Interviewer: What surface does this binder cover?

Designer: A mostly helical face of FlbT, a flagellar biosynthesis repressor from Hyphomicrobium, where nonpolar and polar side chains mix. All structures and binding effects here are computed, and none is measured.

Interviewer: The target sequence is: MSVATRVTLRPGERVFINGAVLAWDGRGSFDILNDVPYLLEHEILHAQQTVTPLRQLYYILQTMVLEPDGMETTREIFTQTMDALSGAFSNAEILAGLAAIRWQVAEGAVFPALKMLRTLVPIEDQILGRNKHAELRIVEAG

The starting nanobody, numbered sequentially along its chain, is: QVQLVESGGGLVQAGGSLRLSCAASGSIASAFNVGWYRQAPGKQRELVAAILISGMILYADSVKGRFTLSRDNAKNTVYLQMNSLKPEDTAVYYCNVWDRRSYWGQGTQVTVSS

Modelled complex:
């Protein structure tokens, strides 16, 4: 029996699943019974928040989930951004994470790449002295 | 709903320079990225240079050191300064603005003669 993913929504929050936008008028959670990528509204990075190199990469990856029809153009930007980022960091955990993200995206595994990147952004914030906000926190799945 | 108008293309001898301009019909300050792509006959369209919303600037390896991308937010215009042009730079150059969707100009021809 596969483990279901419990999605817990904040009041009035939407969920974005494979190009569909769902508004939930239930009691705040539901189960996803198969392995599909999704984004909760609060996990979406807005343009005004895209102010660091790793947040830029997050925005690119989330666009792959939100706008799959534009994937060819997004992949071109992803490749060039990854090359620039791989040369810009010396932190070993960030470099290892970037290598994993590159491999995951090459295999079409964009959702695991997003989850990996969420763990790197706090490390970037510590390096940059920005540790006031956890804007990209992962919603706990049950 | 962003409309883009490119200008500045033309014929130039190898070693010469051109400056491409892309004027947008509205603000591009918050766009995900703005930049330039090019497509040579029989080839796929490729990224030349882009300014990302974070301020990061990307260049294709083939143009690094020769091309400079810049923007003027007050004029909603993106520029590509192309120096030391080579025959292999011959292509149609397209301005691109991306915010959830890609918006493309109609392209401007750059021809570099040997």
């Amino acid at each position: 029996m596969s483990v279901a993913t419990r999605v817990t929504l904040r009041p009035g929050e939407r969920v974005f699943i494979n190009g569909a936008v769902l508004a939930w008028d239930g009691r705040g959670s539901f189960d996803i019974l198969n392995d599909v990528p999704y984004l909760l509204e609060h996990e979406i990075l807005h343009a005004q928040q895209t102010v660091t190199p790793l947040r830029q990469l997050y925005y690119i990856l989330q666009t792959m989930v939100l706008e799959p029809d534009g994937m060819e153009t997004t992949r071109e930007i992803f490749t060039q951004t990854m090359d620039a980022l791989s040369g810009a960091f010396s932190n070993a955990e960030i470099l290892a994470g970037l290598a994993a993200i590159r491999w995951q995206v090459a295999e079409g595994a964009v959702f695991p790449a997003l989850k990996m990147l969420r763990t790197l952004v706090p490390i970037e914030d510590q390096i940059l002295g920005r540790n006031k906000h956890a804007e990209l926190r992962i919603v706990e799945a049950g | 709903q962003v409309q883009l108008v490119e200008s500045g293309g033309g014929l130039v001898q190898a070693g010469g320079s051109l400056r491409l301009s892309c004027a947008a019909s509205g603000s591009i300050a918050s766009a995900f990225n703005v930049g330039w792509y090019r497509q040579a006959p029989g080839k796929q369209r490729e990224l030349v240079a882009a300014i990302l919303i974070s301020g990061m600037i990307l260049y294709a390896d083939s143009v690094k050191g020769r091309f400079t991308l810049s923007r003027d937010n007050a004029k909603n215009t993106v520029y590509l300064q192309m120096n030391s042009l080579k025959p292999e730079d011959t292509a149609v150059y397209y301005c691109n603005v991306w915010d959830r969707r890609s918006y493309w100009g109609q392209g401007t021809q750059v021809t570099v003669s040997s």

What does Leu52Asn/Ser54Leu do in its CDR2 loop?

Designer: It is predicted to be damaging. Originally, the binder's Leu52 rests against target Gln56, while its Ser54 hydrogen-bonds to Gln56 and touches Thr50. The mutant has no reliable pose. Leucine lacks serine's hydroxyl, which may matter, but either edit could be responsible.

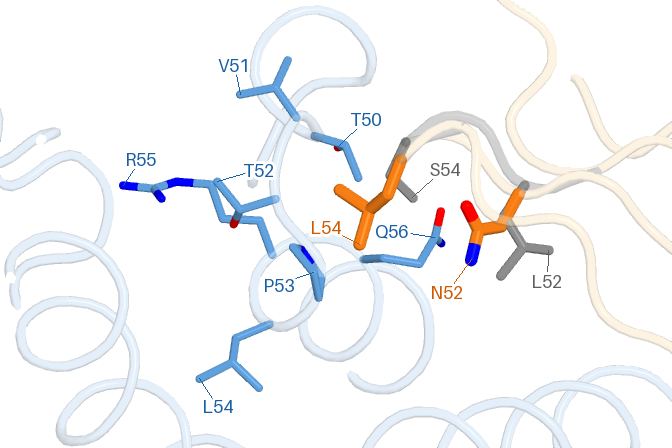
Leu52Asn/Ser54Leu overlaid on the earlier pose near target Thr50 and Gln56, with old side chains gray, new ones orange and target residues blue. These views use one predicted model apiece and draw its polar contacts as dashes; a bond that most other predictions lack is treated as absent in the text.

Interviewer: And Met56Leu, in the same loop?

Designer: Computed binding goes down. The binder's methionine lies against target Pro53 and Leu85. Branched leucine might reach them less easily, though its placement is too uncertain to tell.

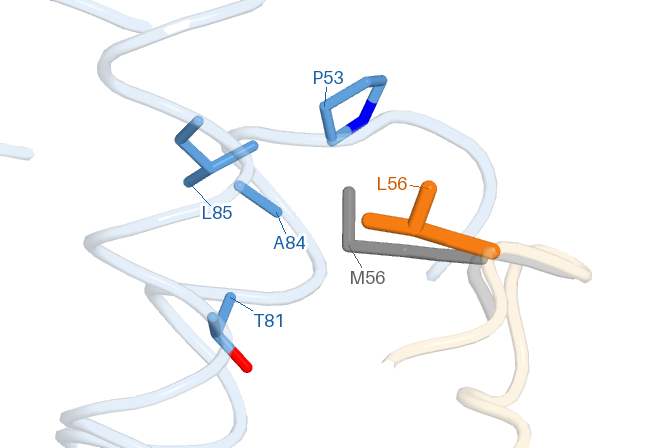
Met56Leu overlaid on the earlier pose near target Pro53 and Leu85.

Interviewer: How about Ser54Asp?

Designer: That is predicted to be damaging, with no dependable pose. Aspartate adds charge and cannot donate a side-chain hydrogen bond, so it may partner target Gln56 less well than serine.

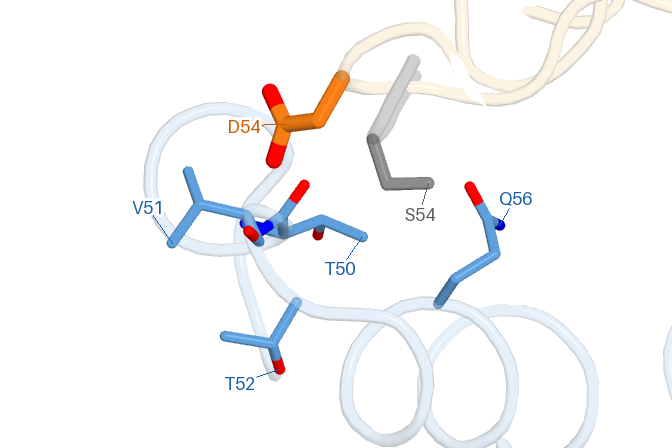
Ser54Asp overlaid on the earlier pose near target Thr50 and Gln56.

Interviewer: What about Phe32Leu/Ser54Thr, spanning CDR1 and CDR2?

Designer: Computed binding falls. The binder's Phe32 ring meets target Tyr59 and Ile60, and leucine offers them less surface. Threonine keeps a hydroxyl but adds bulk near target Gln56. Without a settled pose, neither explanation is established.

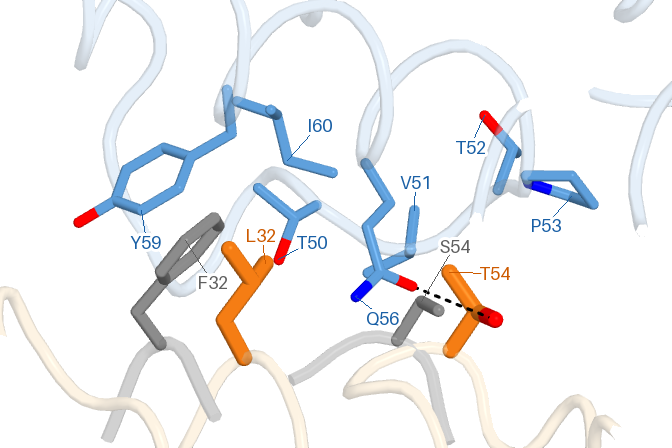
Phe32Leu/Ser54Thr near target Gln56, Tyr59 and Ile60.

Interviewer: And Leu52Tyr/Met56Lys?

Designer: The pair is predicted to be damaging. It puts a larger ring where leucine met target Gln56, and a charge where methionine met nonpolar Pro53 and Leu85. Either could fit poorly, and the mutant's contacts are unresolved.

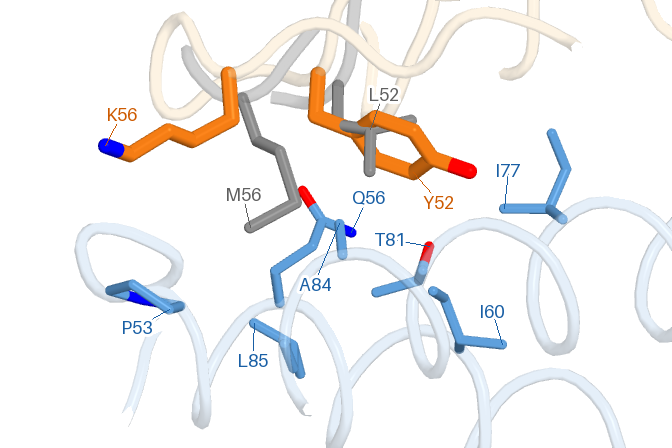
Leu52Tyr/Met56Lys overlaid on the earlier pose near target Pro53, Gln56 and Leu85.

Interviewer: What happens with Met56Phe/Trp98Tyr, which reaches into CDR3?

Designer: Computed binding goes down. The binder's Trp98 lies against target Thr63, Thr74 and Ile77. Tyrosine changes that ring, while phenylalanine replaces flexible methionine with a rigid group. No trustworthy pose emerges to show which matters.

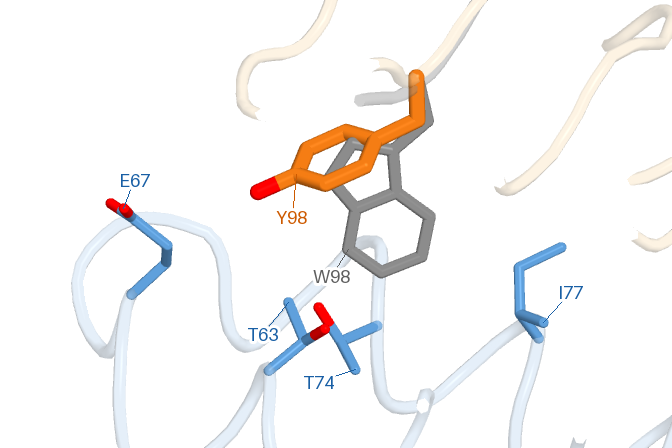
Trp98Tyr overlaid on the earlier pose near target Thr63, Thr74 and Ile77.

Interviewer: How does Phe32Val/Arg100Tyr fare?

Designer: It is predicted to be damaging, and its placement is unclear. The binder's Arg100 only grazes target Glu67. Valine may be too short to cover target Tyr59 and Ile60, but the effects can't be separated.

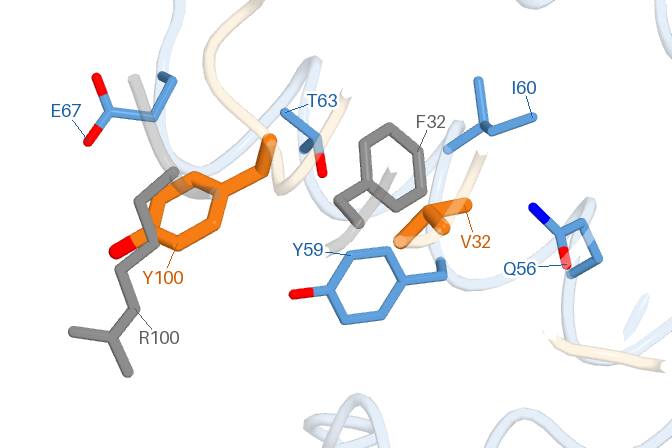
Phe32Val/Arg100Tyr near target Tyr59, Ile60 and Glu67.

Interviewer: And Met56Leu/Trp98Leu?

Designer: Computed binding goes up sharply, and this becomes the working design. The binder's Leu98 keeps only target Thr63, while its Leu56 brushes Thr81, Leu85 and the C-terminal tail. Binder Phe32 loses target Tyr59, but binder Asn33 gains a hydrogen bond to Gln56, and framework Leu47 gains contact and a backbone hydrogen bond with Glu76. Since Met56Leu alone lowered computed binding, Trp98Leu seems important, alone or in partnership. Perhaps shedding bulk lets the surfaces settle together.

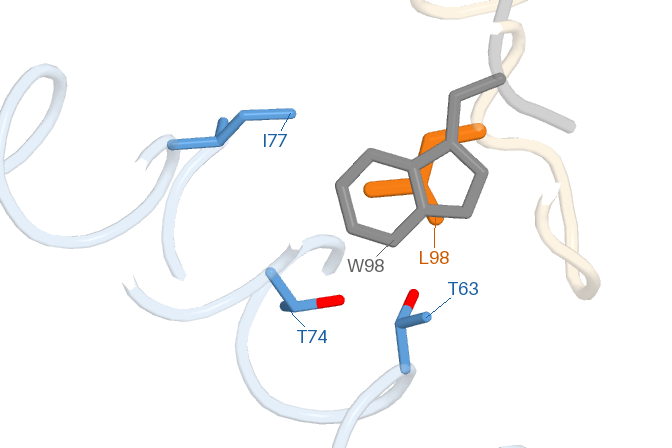
Trp98Leu near target Thr63, Thr74 and Ile77.

Interviewer: On that background, what does Leu52Tyr do?

Designer: It is predicted to be damaging. Tyrosine still meets target Gln56, but the binder shifts. Its Ser54 picks up target Val51, while its Leu47 loses Glu76 and Ile77. The larger ring may be prying the framework away.

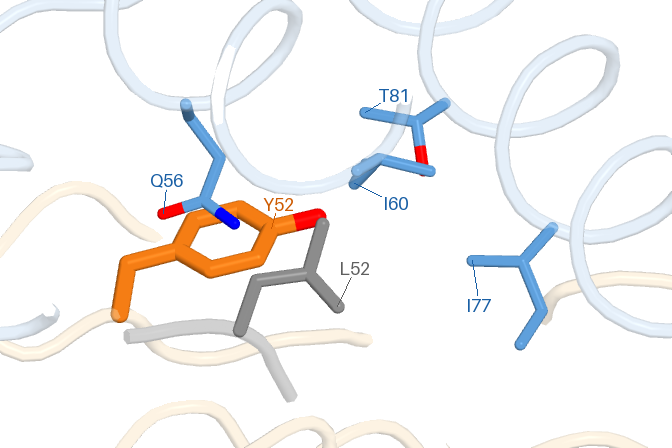
Leu52Tyr near target Gln56, Ile60 and Ile77.

Interviewer: What about Asn96Gln/Leu98Arg in CDR3?

Designer: Computed binding drops steeply, with no convincing pose. The binder's Asn96 has no lasting target contact, whereas its Leu98 meets Thr63. Arginine's charge may be hard to bury there, though glutamine could also disturb the loop.

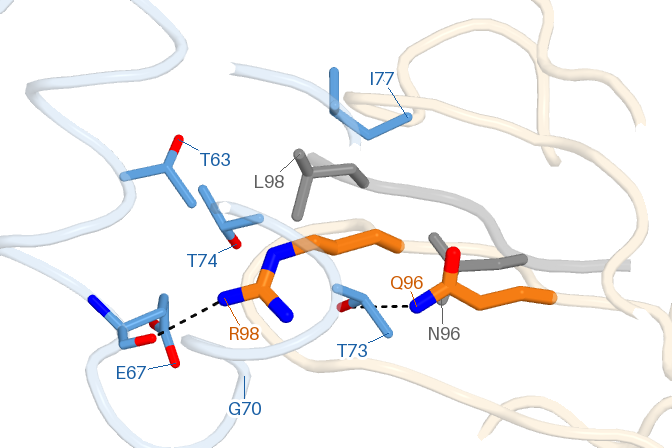
Asn96Gln/Leu98Arg near target Thr63, Thr74 and Ile77.

Interviewer: And Tyr59Ala/Leu98Lys?

Designer: That is predicted to be severely damaging. The binder's own Tyr59 only skims target Gln80. The pose is unresolved, and again a positive charge replaces the leucine beside target Thr63. The repetition suggests charge is unwelcome there, although neither mutant isolates it.

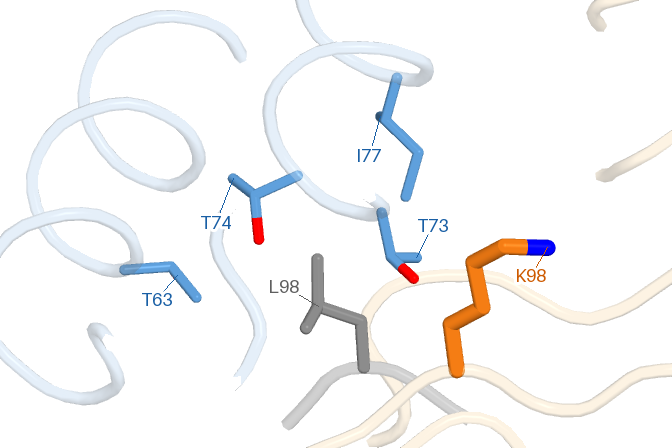
Leu98Lys near target Thr63, Thr74 and Ile77.

Interviewer: What comes of Ile53Arg/Leu56Thr in CDR2?

Designer: Computed binding goes far down. The binder's Ile53 nestles against target Ala47, Thr50 and Tyr59, and its backbone hydrogen-bonds to Gln56. Arginine may suit that patch poorly, and threonine offers target Leu85 less nonpolar surface. Both are inferences, since no clear pose remains.

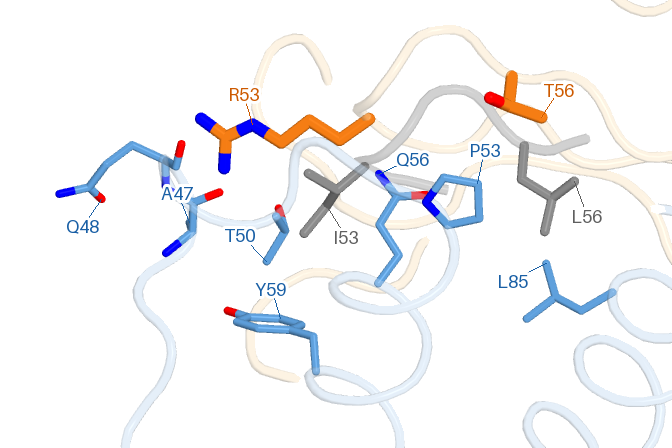
Ile53Arg/Leu56Thr near target Ala47, Thr50, Tyr59 and Leu85.

Interviewer: How about Ser102Gln in CDR3?

Designer: It is predicted to be advantageous and joins the working design. The backbone hydrogen bond to target Glu67 stays, and glutamine adds bonds to Thr73, Thr74 and the backbone of Gly70. Its longer side chain, ending in an amide that both donates and accepts, apparently reaches partners serine cannot.

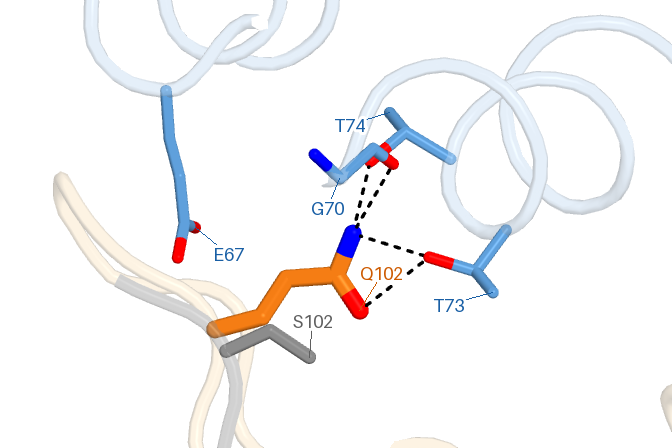
Ser102Gln near target Glu67, Gly70, Thr73 and Thr74.

Interviewer: What does Ser54Asp do in this setting?

Designer: Computed binding goes down heavily. Serine hydrogen-bonds to target Gln56, whereas aspartate holds no stable contact and the binder shifts. That supports a small, neutral hydrogen-bonding residue here.

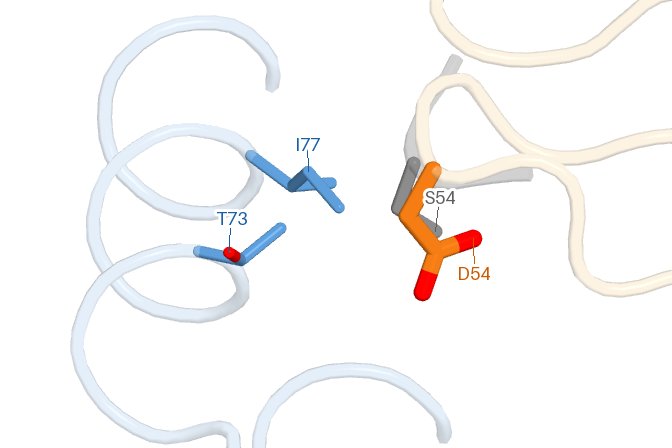
Ser54Asp with the old binder overlaid on the new pose, showing target Thr73 and Ile77.

Interviewer: And combined, as Leu52Tyr/Ser54Asp?

Designer: The combination is predicted to be highly damaging and has no reliable pose. It replaces the leucine touching target Gln56 and Ile77 as well as the serine bonded to Gln56. Each edit lowered computed binding separately, and pairing them brings no rescue.

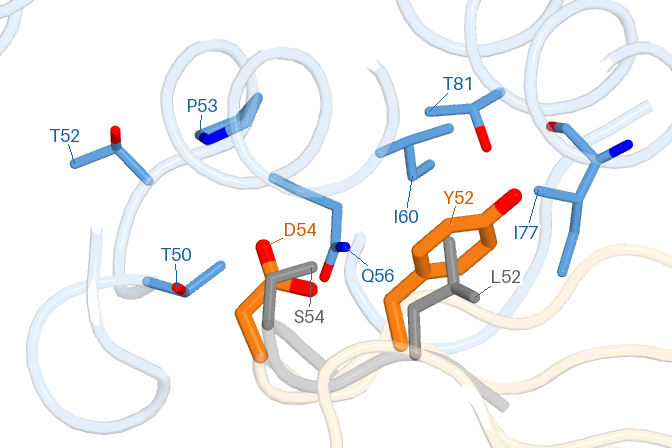
Leu52Tyr/Ser54Asp overlaid on the earlier pose near target Gln56 and Ile77.

Interviewer: What about Asn33Leu/Arg100Gly, in CDR1 and CDR3?

Designer: Computed binding goes up, and both edits are kept. Binder position 33 trades a hydrogen bond to target Gln56 for nonpolar contact with Ile77. Position 100 gives up a hydrogen bond to target His46 and contact with Leu66, gaining a backbone bond to Tyr59. The pose shifts, so binder Phe32 gains target Thr50, Gln56 and Tyr59, while binder Ile53 loses Thr50, Tyr59 and its bond to Gln56. Glycine may let the loop approach closer, but neither edit can take sole credit.

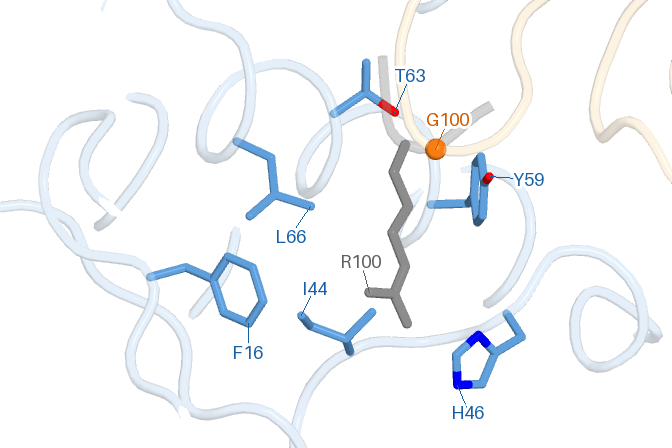
Arg100Gly near target His46, Tyr59 and Leu66.

Interviewer: Which design comes out best overall?

Designer: The one carrying Asn33Leu/Met56Leu/Trp98Leu/Arg100Gly/Ser102Gln. Its predicted binding is far better than the start's, and its interface is modelled with confidence.

Its sequence is: QVQLVESGGGLVQAGGSLRLSCAASGSIASAFLVGWYRQAPGKQRELVAAILISGLILYADSVKGRFTLSRDNAKNTVYLQMNSLKPEDTAVYYCNVLDGRQYWGQGTQVTVSS

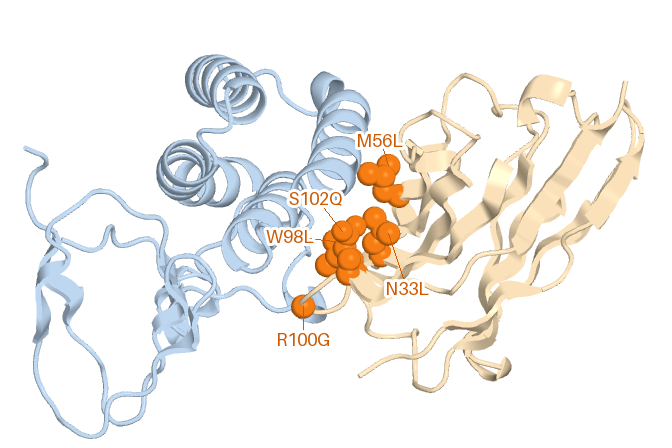
The final complex, with the target pale blue, the binder pale orange and side chains that differ from the start as orange spheres.

Interviewer: So what does this target want from a binder?

Designer: The predictions favor nonpolar cover combined with neutral hydrogen bonding. Binder Phe32 covers target Tyr59 and Ile60, and Ile53 meets Ala47 and Gln48. Leucines at binder positions 33, 56 and 98 meet target Ile77, Leu85 and Thr63, respectively. For polar contacts, binder Ser54 pairs with target Gln56, Gly100 with Tyr59, and Gln102 with Glu67 and Thr73. The framework contributes too, with Tyr37 and Trp104 against target Thr73, Gln44 bonded to Glu72, and Leu47 against Glu76 and Gln80.

The predictions argue most clearly against aspartate at binder position 54 and tyrosine at 52. On the less certain evidence of paired edits, they also disfavor shrinking Phe32, keeping a bulky ring at 98, or placing a positive charge at 53, 56 or 98.